The target is a radical SAM protein, or possibly one domain of it, from the TACK group of archaea. Its site is mostly helical, with leucines lying between a basic patch and a glutamate-rich stretch.

Target sequence: MGTGERWSVGPDVVRLARKLALGCRLYFSGDALNSEGRKLFEEMARKLIYEHPELKGVVTRARRNPTLCNVLKVLERVLGEEAEKLVREGVEGPYAW

Starting nanobody: EVQLQESGGGLVQAGGSLRLSCAASGSIASADYVGWYRQAPGKQREVVAVIFDNGDTLYVDSVKGRFTISRDNAKNTVYLQMNSLKPEDTAVYYCNVYFSSSSGRSEWGKGTLVTVSS

Modelled complex:
């Protein structure tokens, strides 16, 4: 079984995206990426653009203005609906039911 | 499905060490990440440490250099080695395992209390 998405994101990019989302409290100061967050974002972004050059636009917007909103748009392209779930998990953690 | 049981918590003097274990009732080999969170009284639950399926890790800044997360997939067990403990590490520690393949669901343990006295 192969994937239907030949443009699908490679596992290294997915792991970096998950790390950034889960670590939201560590990688943002106020509304924007801090210095450690920028390093992680750039590592992910370079690999993402190599695999998916069509995402240059959304990545460039986040590079210029790395607010949570703009970074989340990139993460959503990598992780889909998982992105918001992981950001919430990193900030609040899911409640044990 | 997978149930998690933490152990190894307790009372320890500042500067001491504890090793937390988290036994899973089933395989964790396919988990995208496993981790430890903690919640101190009156505070939000926070991530402490995560280990991804490729071995990469994430630690909250306050524990870097003191805590080490590891996993043993053969034993279906996650560990947190906690050294140089401080009173501010006092919290209930929760083990977590994340599987993205279904609904992206996390499995959580019941928690184990760690109390660090000064």
């Amino acid at each position: 079984m192969g994937t239907g998405e030949r443009w699908s994101v490679g596992p290294d990019v997915v792991r970096l995206a998950r790390k950034l989302a889960l670590g939201c409290r560590l990688y943002f100061s106020g509304d924007a990426l801090n210095s450690e967050g920028r390093k992680l974002f750039e590592e992910m972004a370079r690999k993402l653009i190599y695999e998916h050059p069509e995402l240059k636009g959304v990545v460039t917007r986040a590079r210029r203005n790395p607010t949570l909103c703009n970074v989340l748009k990139v993460l959503e392209r990598v992780l889909g609906e998982e992105a918001e779930k992981l950001v919430r998990e990193g900030v609040e953690g899911p409640y044990a039911w | 499905e997978v149930q998690l049981q933490e152990s190894g918590g307790g009372l320890v003097q500042a500067g001491g060490s504890l090793r937390l274990s988290c036994a899973a009732s089933g395989s964790i080999a396919s988990a995208d990440y496993v981790g430890w969170y903690r919640q101190a009284p009156g505070k939000q639950r926070e991530v402490v440490a995560v280990i991804f399926d490729n071995g990469d890790t994430l630690y909250v800044d306050s524990v870097k250099g003191r805590f080490t997360i590891s996993r043993d997939n053969a034993k279906n067990t996650v560990y947190l080695q906690m050294n140089s403990l401080k009173p501010e590490d006092t919290a209930v520690y929760y083990c977590n395992v994340y599987f993205s393949s279904s609904s992206g669901r996390s499995e959580w343990g019941k928690g184990t209390l760690v109390t660090v006295s000064s």

Residues are numbered sequentially along each chain, not by an antibody scheme. All structures, and all verdicts on whether binding rises, falls or holds, are computed rather than measured. Mutations are made in the template, the best nanobody so far.

Problem: Does Tyr33Gly with Tyr98Arg improve recognition of the target?

Solution: No, predicted recognition is far worse. In the template, CDR1 Tyr33 rests against target Leu22, while CDR3 Tyr98 hydrogen-bonds to target Glu82 and touches Leu86. The mutant has no reliable pose, perhaps because both leucines lose their aromatic cover.

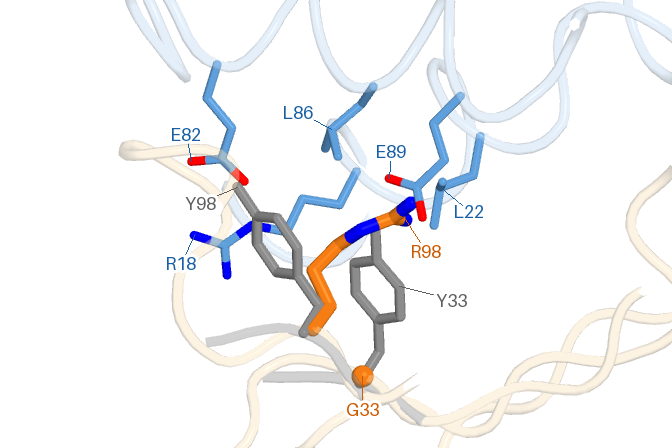
Tyr98Arg and Tyr33Gly on the template's pose, with old side chains gray, new ones orange, and target Arg18, Leu22, Glu82, Leu86 and Glu89 blue. Here and below, any dashes link polar atoms that lie close in one sampled model; the text follows the consensus of the predictions, so the two can differ.

Problem: Is Tyr33Val with Tyr98His a gain, a loss or neutral for binding?

Solution: A large predicted loss, with no convincing placement. Valine is hydrophobic and histidine aromatic, but these smaller side chains may fall short of target Leu22, Glu82 and Leu86.

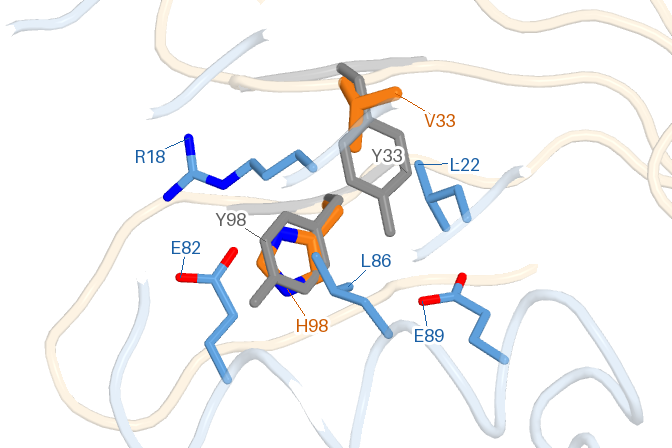
Tyr98His and Tyr33Val on the template's pose, with target Arg18, Leu22, Glu82, Leu86 and Glu89.

Problem: How do Asn54Gly, Gly55Asp, Thr57Glu and Arg105Pro affect binding strength?

Solution: Predicted strength falls sharply, and the pose becomes uncertain. In the template's CDR2, Asn54 lies against target Arg15 and the Thr57 backbone hydrogen-bonds to target Lys19. Binder Gly55 and Arg105 make no lasting contact, but moving a glycine and adding a proline could reshape the loops.

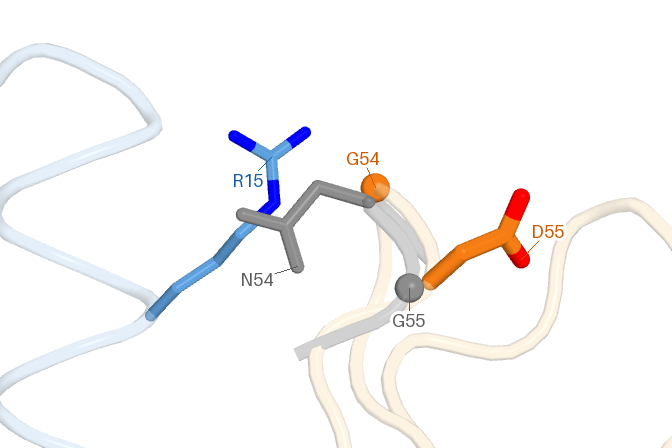
Asn54Gly and Gly55Asp on the template's pose, with target Arg15.

Problem: Would I regret ordering Thr57Val with Ser100Asp?

Solution: Probably; modelled binding is far worse, with no dependable pose. Thr57 bonds to target Lys19 through its backbone, which valine could also do, and CDR3 Ser100 only grazes target Arg18. These contacts do not explain the drop.

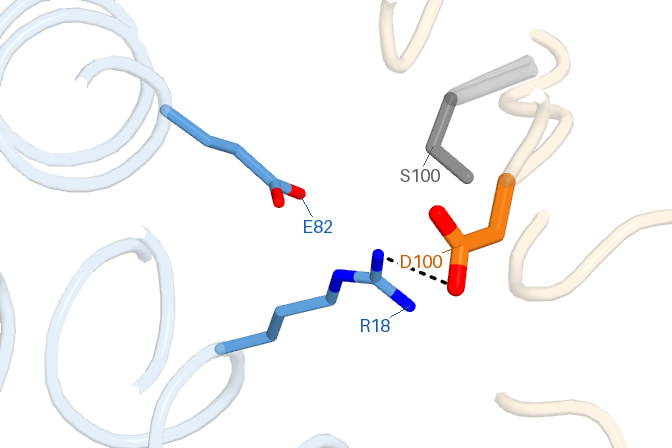
Ser100Asp with target Arg18 and Glu82.

Problem: Do Leu58Ala and Ser103Lys improve recognition?

Solution: No, predicted recognition worsens greatly, and docking is uncertain. CDR2 Leu58 nestles against target Lys19, Leu22 and Leu26, a surface alanine is probably too short to cover. CDR3 Ser103 brushes target Lys85, so lysine there may add repulsion.

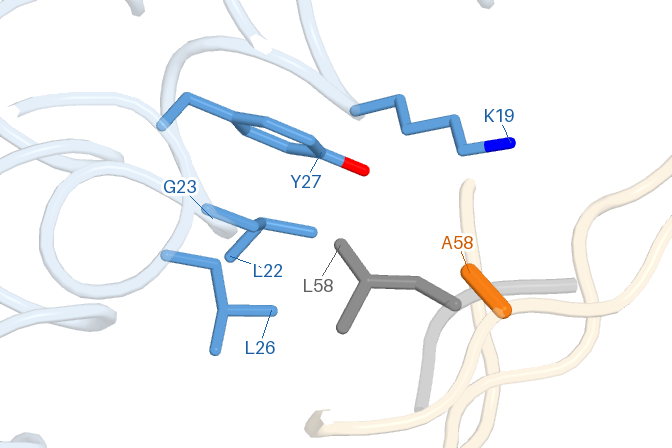
Leu58Ala on the template's pose, with target Lys19, Leu22, Gly23, Leu26 and Tyr27.

Problem: Is Phe52Leu with Ser103Arg a gain, a loss or neutral?

Solution: A large computed loss, without a credible pose. The CDR2 Phe52 ring lies on target Lys19 and Leu22, and leucine may not replace its broad face. Arginine also brings positive charge near target Lys85, so either mutation could be responsible.

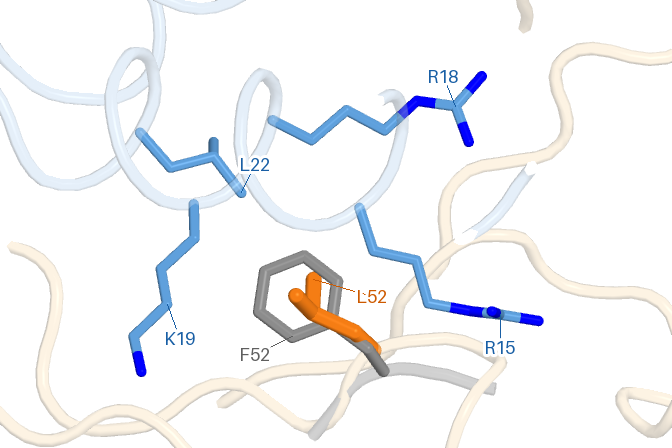
Phe52Leu on the template's pose, with target Arg15, Arg18, Lys19 and Leu22.

Problem: What do Ser100Ala and Gly104Phe do to binding strength?

Solution: Predicted strength increases. Where CDR3 Gly104 has no steady contact, phenylalanine meets target Glu81, Glu82 and Lys85, plausibly covering the carbon stems of these charged residues. Ala100 only skims target Arg18 and Glu82, and binder Val50 gains contact with target Leu22. Both mutations enter the template, their separate effects unknown.

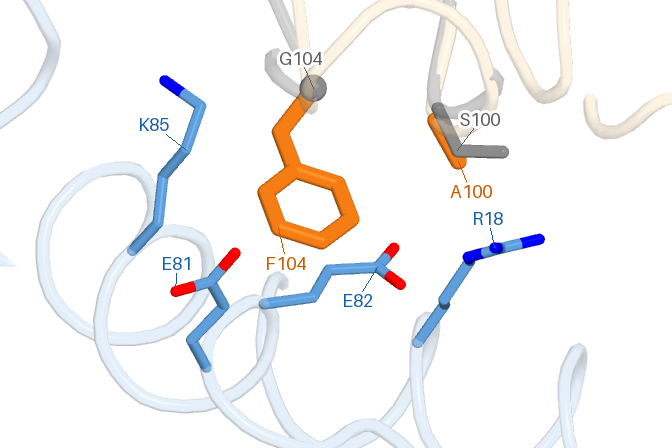
Gly104Phe and Ser100Ala with target Arg18, Glu81, Glu82 and Lys85.

Problem: Would I regret ordering Val34Ala, Ser102Arg, Ser103Gly and Phe104Met together?

Solution: No, predicted binding improves. Met104 keeps the packing against target Glu81 and Glu82 but leaves Lys85, which now hydrogen-bonds to binder Ser106. Flexible methionine may make room for that bond. The other mutated positions have no steady contact before or after, though they could influence loop shape. This mutant becomes the template.

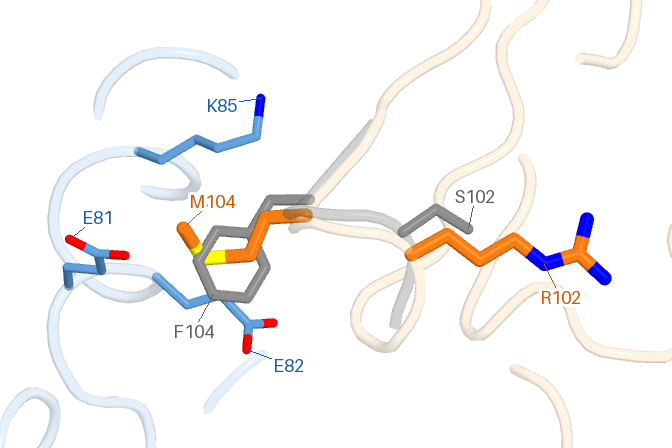
Phe104Met and Ser102Arg with target Glu81, Glu82 and Lys85.

Problem: Do Tyr33Trp, Phe52Lys, Asp53Ile and Asp56Asn confer better recognition?

Solution: No, computed recognition is much poorer, with no trustworthy pose. Template Tyr33 now touches target Leu22 and Leu86 and hydrogen-bonds to Glu89, a fit tryptophan may not match. CDR2 loses the charges that pair Asp53 with target Arg15 and Asp56 with target Lys19, and gains a lysine that this basic patch probably repels.

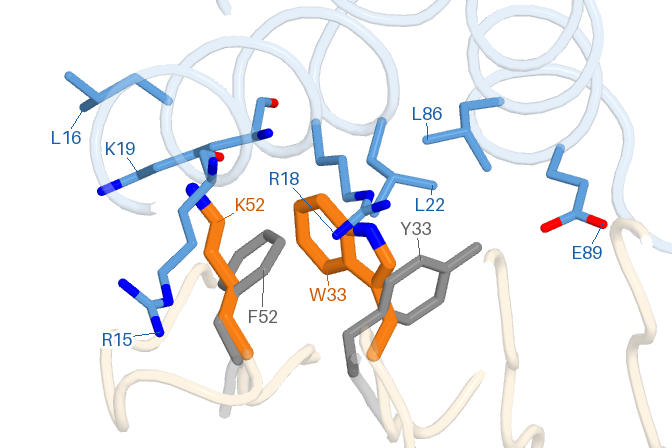
Tyr33Trp and Phe52Lys on the template's pose, with target Arg15, Leu16, Arg18, Lys19, Leu22, Leu86 and Glu89.

Problem: Do Phe52Val, Asn54Asp, Tyr98Lys and Ser106Gly amount to gain, loss or no change?

Solution: A large predicted loss, leaving the pose unresolved. The rings of Phe52 and Tyr98 disappear, as does the Ser106 hydroxyl, the likely partner of target Lys85 and Glu89. Charges complementary to target Arg15 and Glu82 apparently cannot compensate.

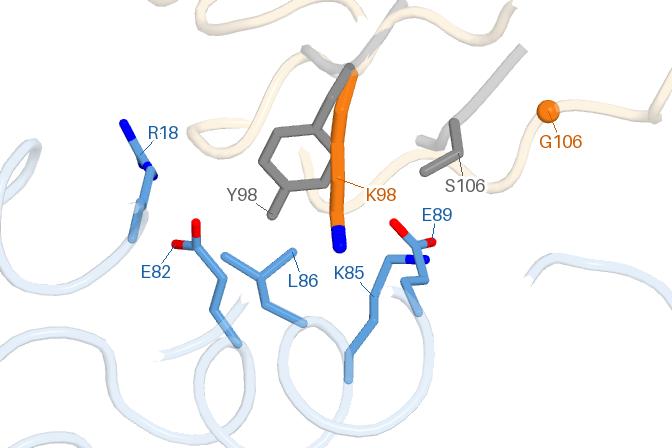
Tyr98Lys and Ser106Gly on the template's pose, with target Arg18, Glu82, Lys85, Leu86 and Glu89.

Problem: How does binding strength respond to Val50Ala, Phe52Leu, Asp53Pro and Met104Leu?

Solution: It is predicted to drop steeply, and no clear pose emerges. Shrinking Val50 and Phe52 probably loosens packing around target Leu22, while proline cannot keep the salt bridge to target Arg15. Whether Leu104 suits target Glu81 and Glu82 cannot be separated out.

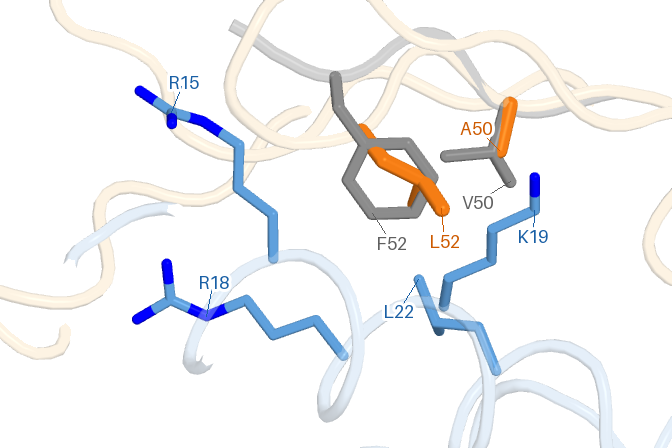
Phe52Leu and Val50Ala on the template's pose, with target Arg15, Arg18, Lys19 and Leu22.

Problem: Would I regret a mutant carrying Phe52Trp, Asn54Trp, Leu58Val and Ala100His?

Solution: Probably; expected binding is far weaker, with no firm placement. The larger side chains may crowd target Arg15, Arg18 and Lys19, while valine may lack Leu58's reach toward target Leu22 and Leu26.

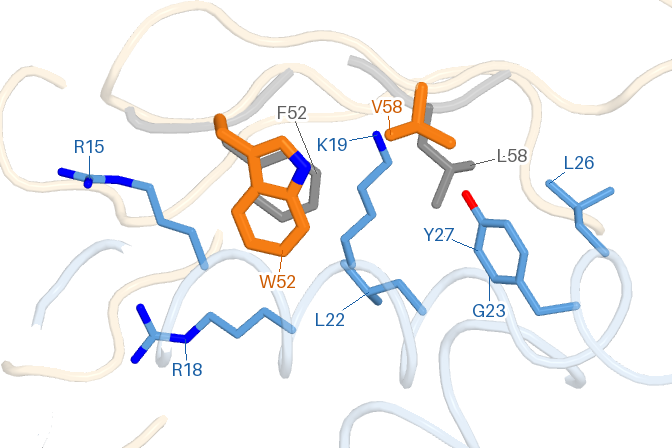
Phe52Trp and Leu58Val on the template's pose, with target Arg15, Arg18, Lys19, Leu22, Gly23, Leu26 and Tyr27.

Problem: Is recognition improved by Asp32Tyr, Asp53Asn, Thr57Tyr and Leu58Met?

Solution: No, it is predicted to be far worse, and the pose is doubtful. Neutral residues cannot preserve the salt bridges from Asp32 to target Arg18 and from Asp53 to target Arg15. The other mutations may disturb CDR2's backbone bond and packing at target Lys19.

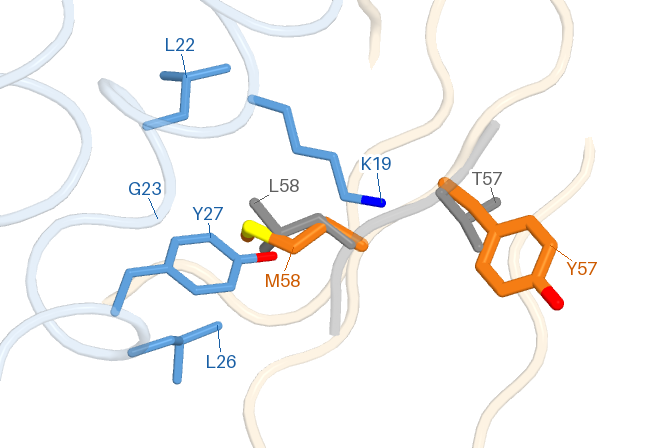
Leu58Met and Thr57Tyr on the template's pose, with target Lys19, Leu22, Gly23, Leu26 and Tyr27.

Problem: Does Tyr33Met with Asp56Asn count as gain, loss or neutral?

Solution: A large modelled loss, in a different pose. Met33 touches target Leu22 and Trp97, without tyrosine's contacts to Leu86 and Glu89. Asn56 lies against target Leu26 instead of pairing with Lys19. The lost polar links may be what orients the template.

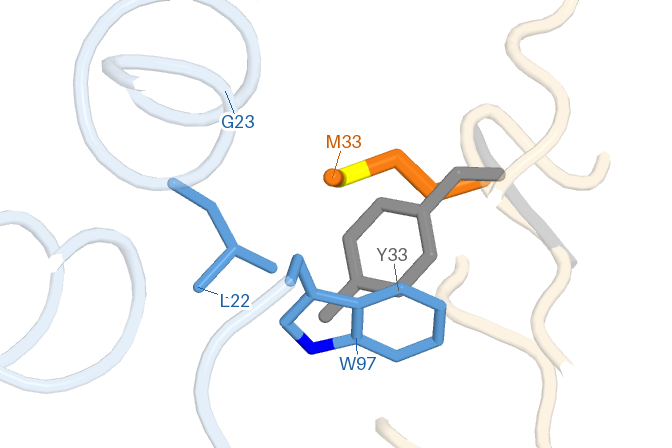
Tyr33Met, with the template laid onto the new pose, and target Leu22, Gly23 and Trp97.

Problem: What impact do Ala34Met, Ala100Ser, Arg102Ser and Met104Asn have on binding strength?

Solution: Predicted strength decreases. Met104's packing on target Glu81 and Glu82 gives way to Asn104's glancing contact with Glu82 and Lys85, suggesting that a short polar group covers this helix poorly. Binder Ser106 loses its bond to target Lys85, although framework Tyr37 gains contact with target Pro94. The other mutated positions make little or no contact.

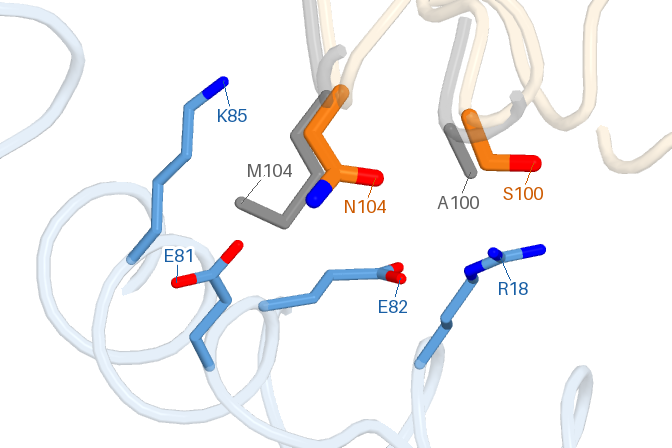
Met104Asn and Ala100Ser with target Arg18, Glu81, Glu82 and Lys85.

Problem: Would I regret ordering Asp32Asn, Val50Ala, Phe52Asn and Tyr98Gly?

Solution: Probably; computed binding is much worse, with no reliable pose. The mutant gives up the charge facing target Arg18, hydrophobic bulk at target Leu22 and the ring against target Glu82, Lys85 and Leu86, likely weakening the whole interface.

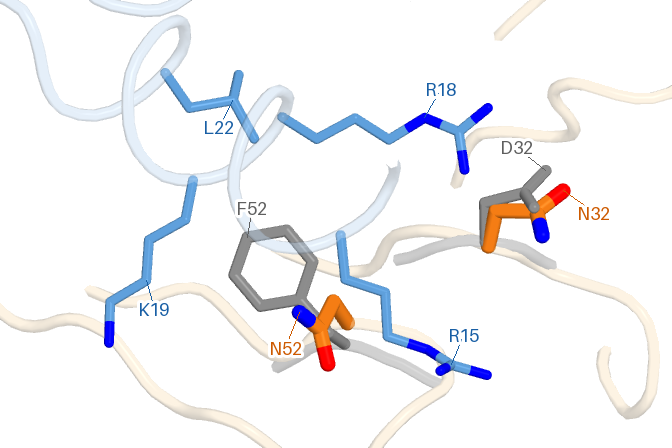
Phe52Asn and Asp32Asn on the template's pose, with target Arg15, Arg18, Lys19 and Leu22.

Problem: Does Tyr33Glu with Tyr98Lys improve recognition?

Solution: No, predicted recognition deteriorates sharply, and placement is uncertain. Charges replace the rings covering target Leu22 and Leu86 and are probably costly to bury. Glu33 may also repel target Glu89, the tyrosine's hydrogen-bond partner.

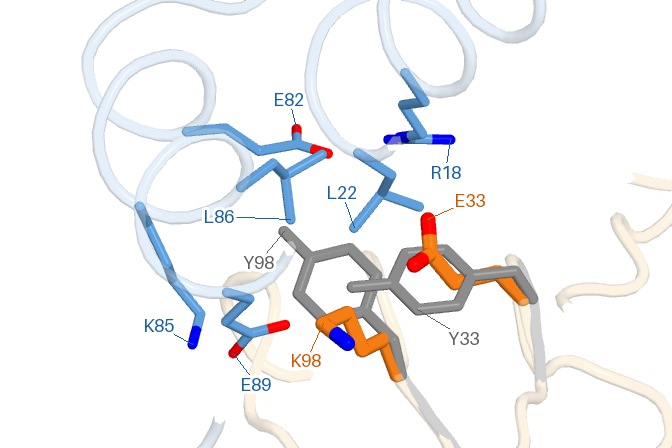
Tyr98Lys and Tyr33Glu on the template's pose, with target Arg18, Leu22, Glu82, Lys85, Leu86 and Glu89.

The best design carries Val34Ala, Ser100Ala, Ser102Arg, Ser103Gly and Gly104Met. Its predicted binding is far better than the starting nanobody's, and its interface is modelled with moderate confidence.

Final sequence: EVQLQESGGGLVQAGGSLRLSCAASGSIASADYAGWYRQAPGKQREVVAVIFDNGDTLYVDSVKGRFTISRDNAKNTVYLQMNSLKPEDTAVYYCNVYFASRGMRSEWGKGTLVTVSS

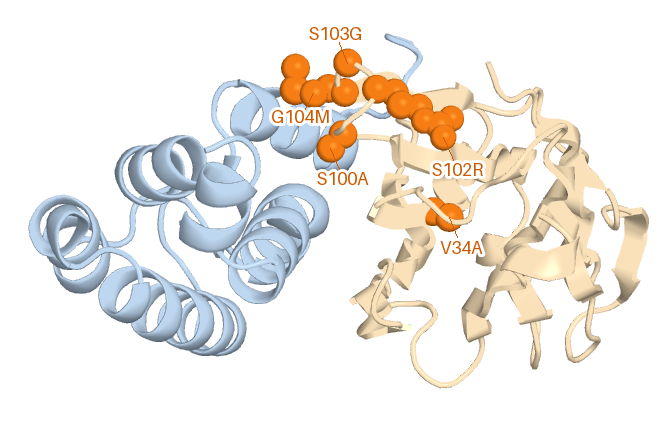
The final complex, with the target pale blue, the binder pale orange and side chains that differ from the start as orange spheres.

The predictions favor a hydrophobic centre of binder Tyr33, Val50, Phe52, Leu58 and Tyr98 over target Leu22, Leu26 and Leu86, with the tyrosines also hydrogen-bonding to target Glu89 and Glu82. On one flank, they favor acidic Asp32, Asp53 and Asp56 opposite target Arg18, Arg15 and Lys19. On the other, they favor methionine or phenylalanine at binder position 104, against target Glu81 and Glu82, with Ser106 bonding to target Lys85 and Glu89.

Because every mutant combines mutations, these preferences are inferences. They argue against shrinking or charging the central side chains, crowding them with tryptophan, or neutralizing the aspartates, and point to CDR3 as the place to add packing.